A binder for this TrkA C-terminal domain-containing protein from Actinomycetes faced a problem of mixed chemistry. The site offered hydrophobic side chains on β-strands, a neighboring loop bearing aromatic rings, and scattered acidic and basic groups. Covering such a surface means shielding nonpolar atoms from water without burying charges that have no partner.

The target sequence was: MGERVAHRVTGRMLDFIEFEDDYAMVKTRAPAEAVGMPLDQSRLRSKYGVTVVGVKRPGEGFSYATADTVINRGDVVILAGRTSEVERVADLT

The starting design, a 64-residue minibinder that met the target mainly through two helices, was: PSKEEKLELGQIAANYLKNGKKEDILIFRSILSYIGIYPLVDPDEYIGDPEKAAAKLKELINNQ

Co-folded model of the target and the binder:
């Protein structure tokens, strides 16, 4: 994996890093489509190819996300995936 | 990210080293790049030993 780090803050994104091979990580507020259900049922992976890497509840630190993790409104998440899909998911409300 | 956040993310990254899946290794490297310590840890060295990886990542983050 080549390494190129660029930070962007746009719209709902809190931090964004793009890598050379069309891969990105974003720190963003929880996408509405995923709120209120286990991550496995949100289908972010199957629909967009996006992985939720970590979840931060208000007042807590980031923790490892599993298929059983439930995203709440107001959570901050770390997403990883193809750049265009990560941007697309981060902009959903 | 803050040092506290880097430590949290380092622990998360170590969880991606359980079985050496390609996507998991990609996520591991991406997290390390985000917190500024890539390529200081070779994930191949730690596959199957996430506790050892977590300890090494904690050391590196604390020494930044």
């Amino acid at each position: 994996m080549g390494e190129r780090v660029a930070h962007r803050v746009t719209g709902r994104m809190l931090d964004f890093i793009e890598f050379e091979d069309d891969y990105a990580m974003v720190k963003t507020r929880a996408p509405a489509e995923a709120v209120g259900m286990p991550l496995d049922q949100s289908r972010l992976r199957s629909k967009y190819g996006v992985t939720v890497v970590g979840v931060k509840r208000p007042g807590e630190g980031f923790s490892y996300a599993t298929a059983d993790t439930v995203i709440n409104r107001g959570d901050v998440v770390i997403l990883a995936g193809r750049t265009s899909e990560v941007e697309r998911v981060a902009d959903l409300t | 990210p803050s040092k506290e956040e880097k430590l949290e993310l380092g622990q998360i990254a170590a969880n991606y080293l359980k079985n050496g899946k390609k996507e998991d290794i990609l996520i591991f490297r991406s997290i390390l790049s985000y917190i500024g310590i890539y390529p200081l840890v070779d994930p191949d060295e730690y596959i199957g030993d996430p506790e050892k990886a977590a300890a090494k990542l904690k050391e590196l983050i604390n020494n930044q």

All structures and binding effects described here were computed, not measured. Each candidate was made from the baseline, meaning the best design up to that point, and was compared with it. Swaps always refer to binder residues.

## Candidate 1: I12M and Y34E

The variant with I12M and Y34E was predicted to be a far weaker binder than the baseline. On the binder's first helix, I12 had nestled against target V53, F62, S63 and Y64. On the second, Y34 had rested on target D15 and I17 and hydrogen-bonded to D15. The variant had no reliable pose and was dropped. A glutamate beside an aspartate could be repelled, but either swap might have been responsible.

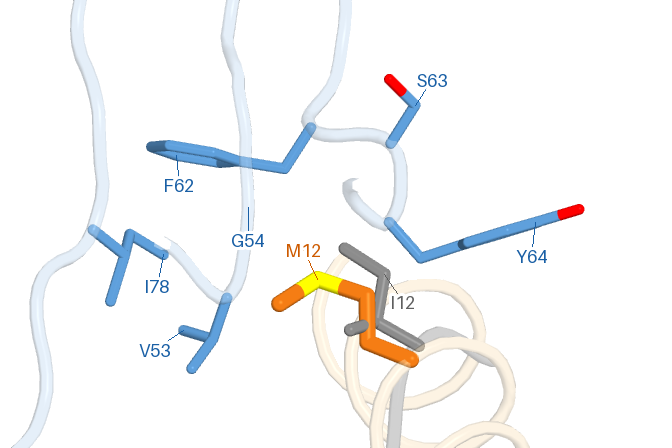
I12M is shown with the old side chain in gray, the new in orange, and target residues, including V53, F62 and Y64, in blue. Only one of the repeated predictions is pictured each time, with dashes for its possible hydrogen bonds; a bond that most other predictions lack is treated as absent in the text.

## Candidate 2: E8L and E23N

E8L and E23N yielded a binder expected to grip the target far less firmly. Binder E8 had touched target G61 and hydrogen-bonded to the F62 backbone, while binder E23 had formed a salt bridge with target R45 and a hydrogen bond with T51. Leucine's side chain cannot hydrogen-bond and asparagine lacks a charge, though without a trustworthy pose these explanations remained guesses. The baseline stood.

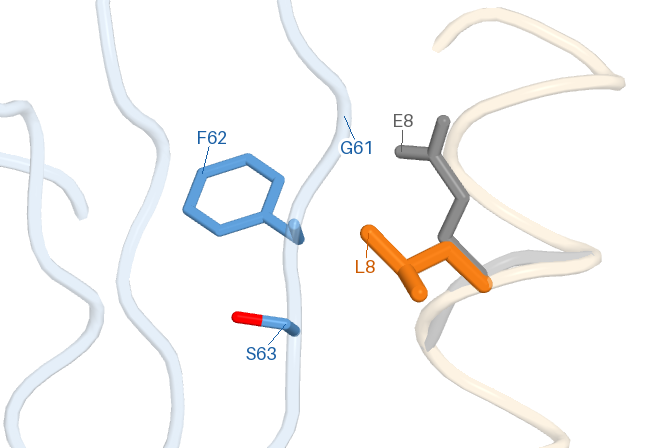
E8L is overlaid on the earlier pose beside target G61, F62 and S63.

## Candidate 3: I27A and I31L

With I27A and I31L, predicted binding worsened. On the second helix, I27 had packed against target T51 and V53, and binder I31 against target M25 and V53. The short alanine only grazed V53, and the differently branched leucine scarcely reached its partners. Binder Y16 gained contact with target V53 as binder I12 lost it. Looser hydrophobic packing was the likely cost, and neither swap was kept.

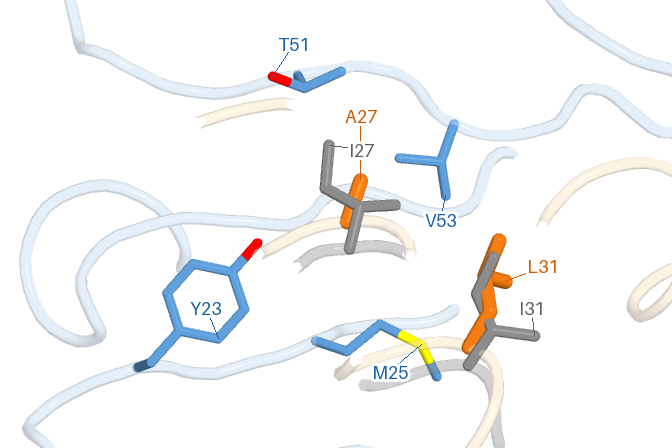
I27A and I31L are shown with target Y23, M25, T51 and V53.

## Candidate 4: Y16H and R29Q

Y16H and R29Q produced much weaker modelled binding and were discarded. Binder Y16 had leaned on target Y64, and binder R29 on target M1. Histidine offers a smaller, more polar ring, which may have suited an aromatic neighbor less well, but no dependable pose emerged to show this.

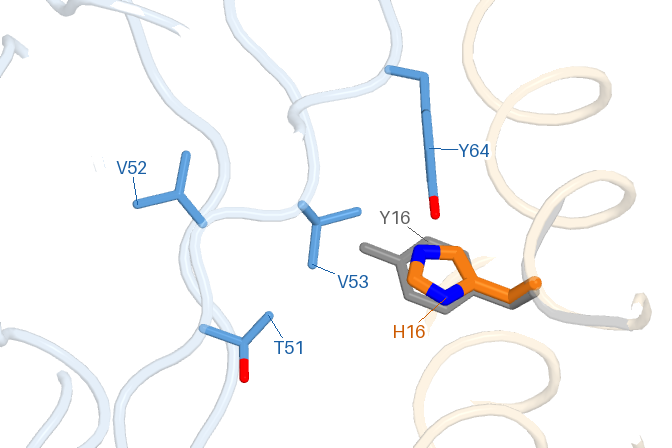
Y16H is placed on the earlier pose near target T51, V53 and Y64.

## Candidate 5: L26I and Y34W

For the binder carrying L26I and Y34W, predicted association was about on par with the baseline, which stayed in place. Tryptophan preserved the hydrogen bond to target D15 and extended its larger ring to target K27 and I78. Isoleucine kept target Y23 but lost M1, and binder E5 slipped off target F62. The gains and losses may simply have cancelled.

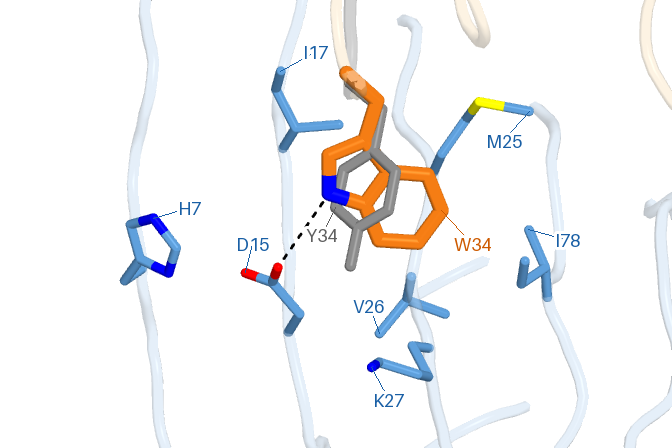
Y34W is shown among target D15, I17, K27 and I78.

## Candidate 6: E8R, N15V, Y16F and Y38R

Together, E8R, N15V, Y16F and Y38R badly hurt predicted binding and were rejected. Binder E8, N15 and Y16 had lined the target loop from G61 to Y64, while Y38, in a binder loop, had touched target E3. The swaps reversed one charge, added another and removed polar groups beside target Y64. With no credible pose, their effects could not be separated.

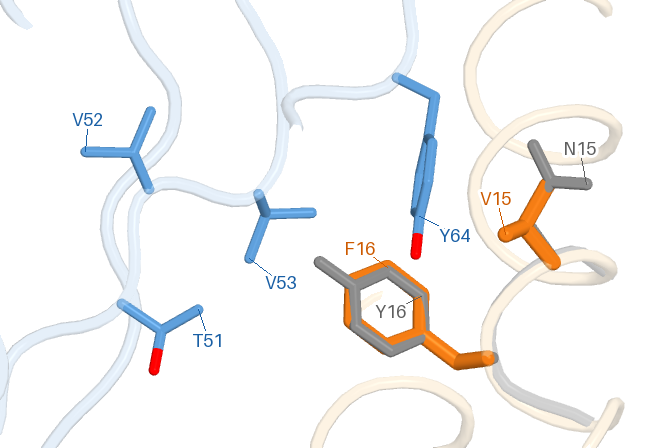
Y16F and N15V are overlaid on the earlier pose near target V53 and Y64.

## Candidate 7: E23L and Y34L

E23L and Y34L made a far weaker binder in the prediction, so the baseline remained. Leucine could reproduce neither the salt bridge from binder E23 to target R45 nor the hydrogen bond from binder Y34 to target D15, and it has less reach than tyrosine. The complex was too uncertain to reveal which difference mattered.

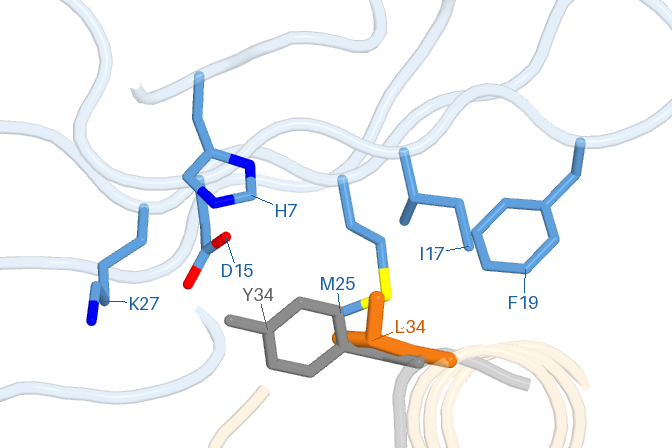
Y34L is shown with target D15, I17 and M25.

## Candidate 8: L26R and S33A

L26R and S33A yielded a binder predicted to grip more firmly, and it became the baseline. On the second helix, arginine retained contact with target M1 and Y23 and added a salt bridge to target D21, its long stem suiting packing and its tip suiting an acid. Alanine stayed against target F19 but gave up serine's hydrogen bond to target E3. Binder E23 also lost its links to target R45 and T51, so those polar contacts appeared dispensable. Neither swap could be credited alone.

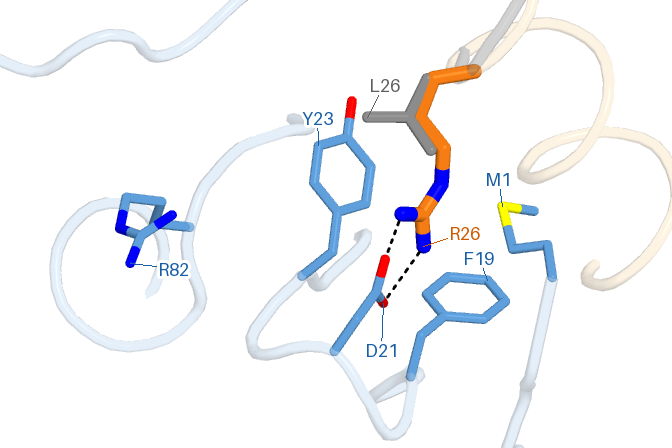
L26R is shown beside target M1, D21 and Y23.

## Candidate 9: R26L and R29K

With R26L and R29K, computed binding held about level, and the baseline was retained. Restoring leucine removed the bridge to target D21 but kept contact with Y23. Binder L26, K29 and Y38 all met target F19, and binder E23 regained its bridge to target R45. Either these contacts compensated, or the bridge to D21 had contributed little.

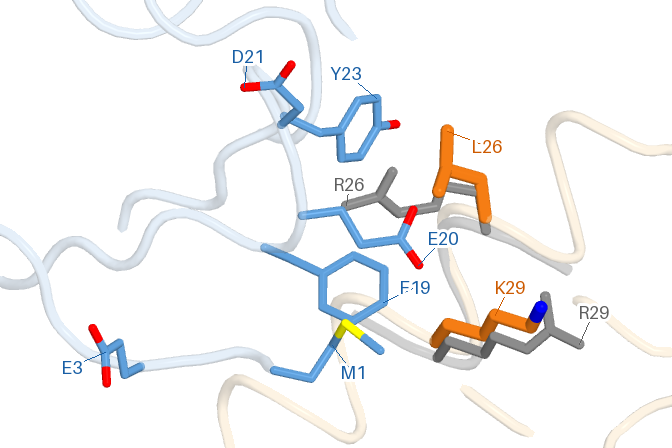
R26L and R29K are shown with target M1, F19, D21 and Y23.

## Candidate 10: N15P, I27M, R29E and Y38N

N15P, I27M, R29E and Y38N produced far weaker predicted binding, and none was kept. Methionine reached target A80 in addition to T51 and V53, but binder positions 29 and 38 lost touch with target M1, and binder S30 with target M25. Proline still met target Y64, yet it lacks the backbone NH needed within a helix and may have strained the first one.

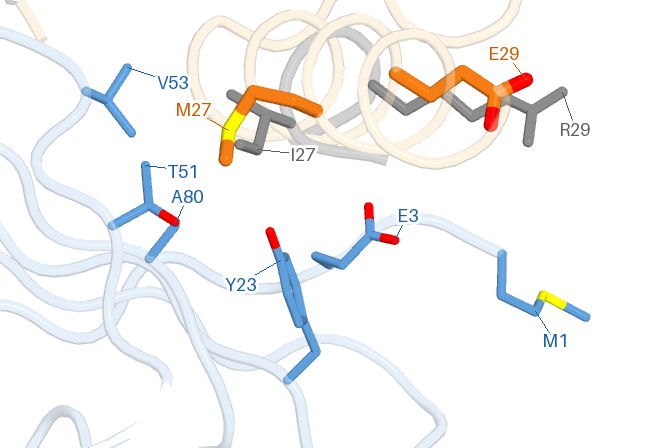
I27M and R29E are shown with target M1, E3, T51, V53 and A80.

## Candidate 11: E5L, I12H, N15Q and S30N

For the binder carrying E5L, I12H, N15Q and S30N, modelled association was strongly disfavored, leaving the baseline unchanged. Binder E5 had paired with target K27, which leucine could not do. Binder I12 had sat among the target's V53 and loop aromatics, N15 by target Y64, and S30 against target F19 and M25. A polar histidine or a bulkier asparagine might have fitted poorly, but no reliable pose settled the matter.

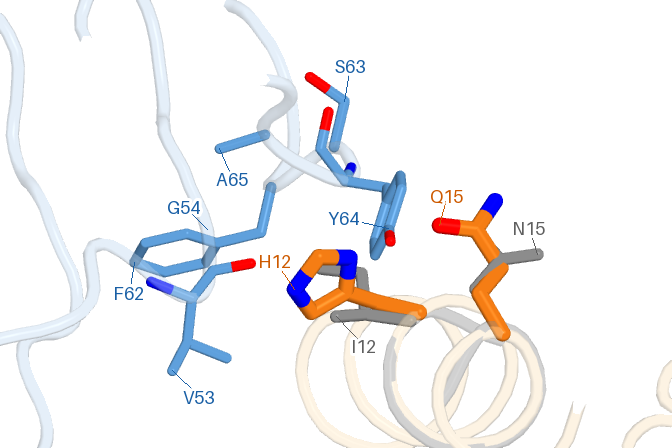
I12H and N15Q are laid onto the earlier pose near target V53, F62 and Y64.

## Candidate 12: E8D and N15Q

E8D and N15Q helped predicted binding, and both entered the baseline. Aspartate, one methylene shorter than glutamate, kept the contact with target G61 and the hydrogen bond to the F62 backbone, and now also packed against F62. Glutamine, one methylene longer than asparagine, stayed on target Y64. Adjusting length while preserving chemistry plausibly improved the first helix's fit to this loop.

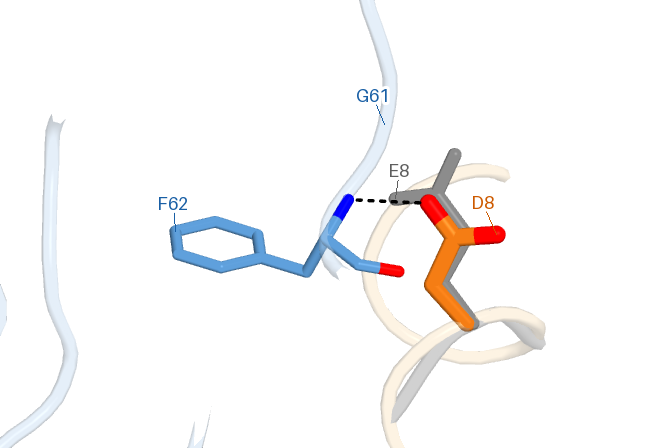
E8D is shown beside target G61 and F62.

## Candidate 13: Y16T and R26E

The variant with Y16T and R26E was computed to be a much weaker binder and was set aside. Threonine barely reached target Y64, where tyrosine had packed. In this baseline, binder R26 had bridged to target E3 and D21, whereas glutamate lost both and only brushed target Y23. Repulsion between acids and the loss of aromatic surface were both plausible causes.

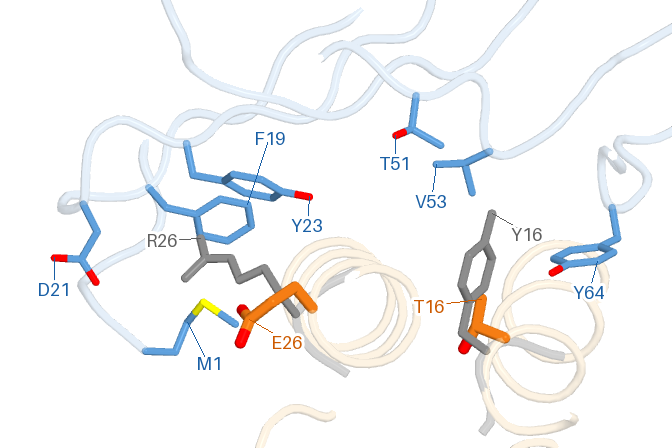
R26E and Y16T are shown with target D21, Y23, V53 and Y64.

## Candidate 14: P1M, S30A, I31T and Y34M

P1M, S30A, I31T and Y34M yielded a binder expected to hold the target more firmly, and all four were carried forward. Binder M34 gave up tyrosine's contacts with target H7 and D15, including the hydrogen bond, and lay against target I17, M25, V26 and I78. Binder A30 added target Y23 to F19 and M25. Binder T31 kept target M25 but lost V53, which binder Y16 picked up, and the binder's first residue made no lasting contact before or after. Better nonpolar packing on the strands seemed a reasonable explanation, although no swap was isolated.

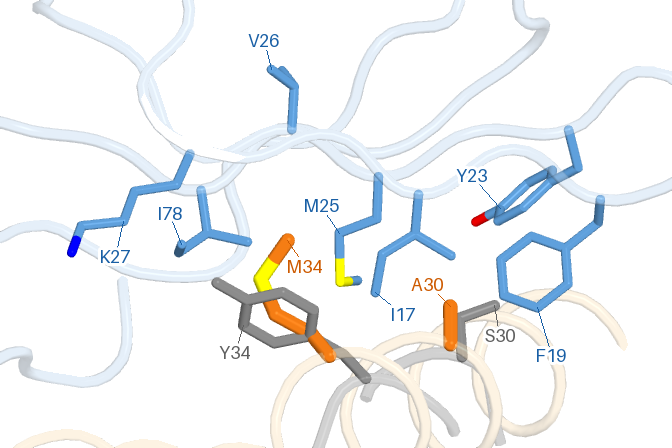
Y34M and S30A are shown against target I17, F19, Y23, M25, V26 and I78.

## Candidate 15: E5R and Y16E

With E5R and Y16E, predicted binding worsened sharply, and the baseline stood. Binder E5 had formed salt bridges with target K27 and K56, so arginine would face like charges. Binder Y16 had covered target V53 and Y64, an unpromising place for a carboxylate. Both explanations were inferred from the old contacts, since the variant could not be placed with confidence.

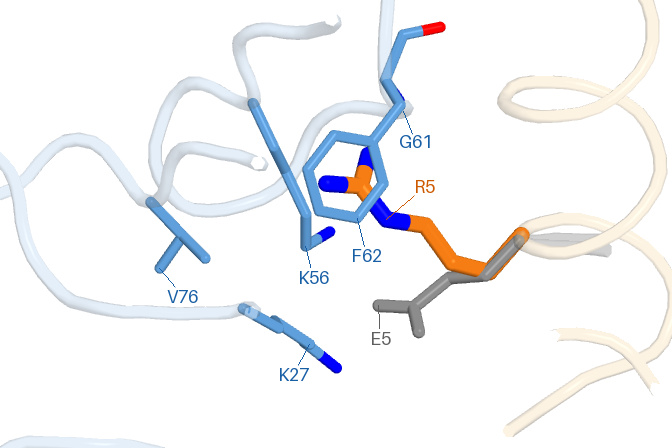
E5R is overlaid on the earlier pose near target K27, K56 and F62.

## Candidate 16: I12S and Q15K

I12S and Q15K produced far weaker computed binding, with no convincing pose, and were dropped. Serine would probably leave unfilled much of the space that isoleucine had occupied between target V53, F62, S63 and Y64. Lysine also brought a charge where glutamine had rested on target Y64, so the blame could have been shared.

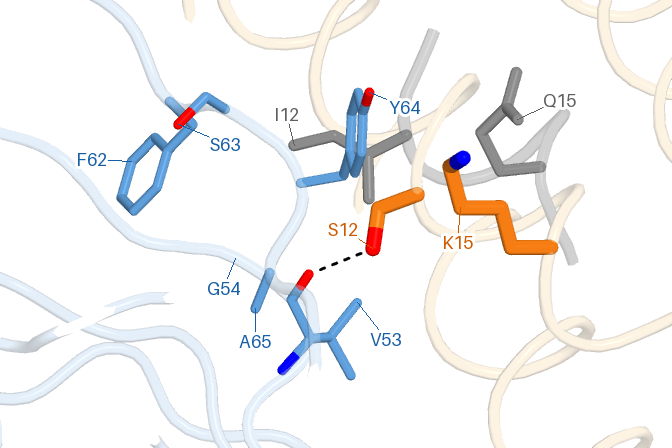
I12S and Q15K are shown with target V53, F62, S63 and Y64.

## Candidate 17: Y16G and A30S

For the binder carrying Y16G and A30S, predicted association was disfavored, and neither swap was retained. Glycine lost tyrosine's contacts with target V53 and Y64, and it also tends to destabilize helices. Serine kept target F19 and M25 but lost Y23. Binder E23 recovered its polar links to target R45 and T51, which apparently did not make up for the thinner packing.

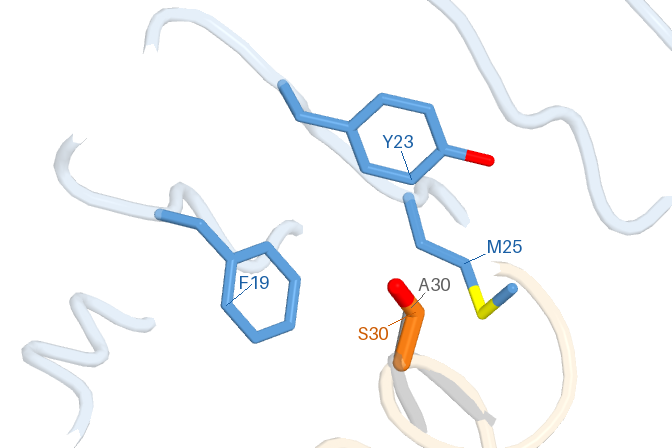
A30S is shown beside target F19, Y23 and M25.

## Candidate 18: L9F, Y16W, R29Q and A33T

L9F, Y16W, R29Q and A33T greatly hurt modelled binding, so the baseline remained. Three swaps enlarged side chains already in contact: binder L9 with target F62, binder Y16 with target V53 and Y64, and binder A33 with target F19. Binder R29 had only grazed target E3. Crowding was a possible cause, but there was no dependable pose in which to check it.

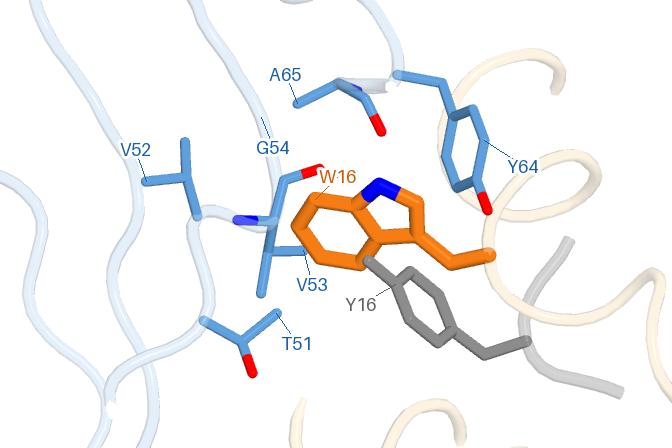
Y16W is placed on the earlier pose near target T51, V53 and Y64.

## Candidate 19: R26L and A33F

R26L and A33F made a binder predicted to be far weaker, and it was rejected. Leucine exchanged arginine's contacts with target D21 and Y23 for F19, while phenylalanine met target I17 instead of F19. Because R26L had been tolerated in candidate 9, albeit in a different background, suspicion fell on the large ring at position 33, which may have displaced the second helix.

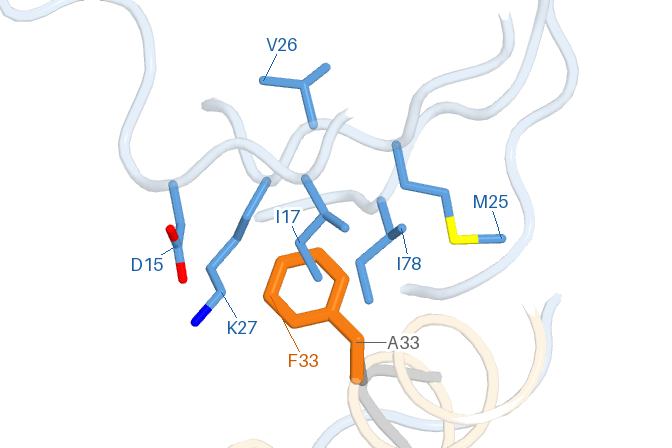
A33F is shown near target D15, I17 and M25, with the old binder laid onto the new pose.

## The resulting design

Candidate 14 was the best overall, with far better predicted binding than the starting design and a confidently modelled interface. It carried P1M, E8D, N15Q, L26R, S30A, I31T, S33A and Y34M.

Its sequence was: MSKEEKLDLGQIAAQYLKNGKKEDIRIFRATLAMIGIYPLVDPDEYIGDPEKAAAKLKELINNQ

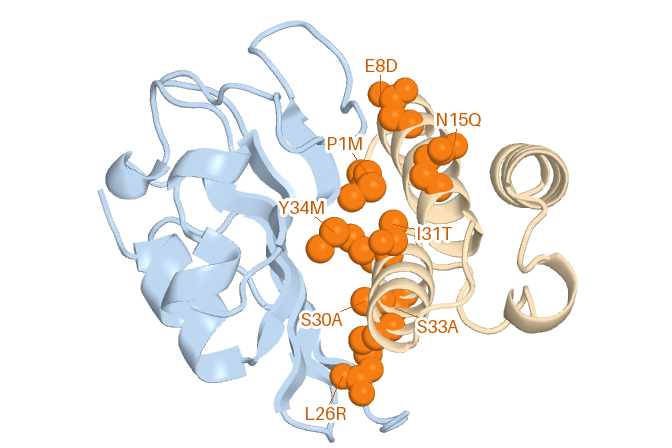
The final complex is shown with the target in pale blue, the binder in pale orange, and side chains that differ from the start as orange spheres.

## What the predictions favored

On the binder's first helix, the predictions favored isoleucine at 12 and tyrosine at 16 against target V53 and Y64, with leucine at 9 on target F62. Around these sat glutamate at 5 for target K27 and K56, aspartate at 8 for the target loop's backbone, and glutamine at 15 on target Y64.

On the second helix, they favored isoleucine at 27 over target T51 and V53, small alanines at 30 and 33 against target F19, and a flexible methionine at 34 among target I17, M25, V26 and I78. Threonine was accommodated at 31. Arginine at 26 complemented target D21, although leucine served about as well in one combination.

The changes to avoid, by these predictions, were like charges facing each other at binder positions 5 and 26, extra bulk at 33, proline or glycine within the first helix, and the replacements tried for binder I12, Y16 and I27. Since every candidate combined swaps, these preferences remained inferences, pointing toward close nonpolar packing bordered by complementary charges.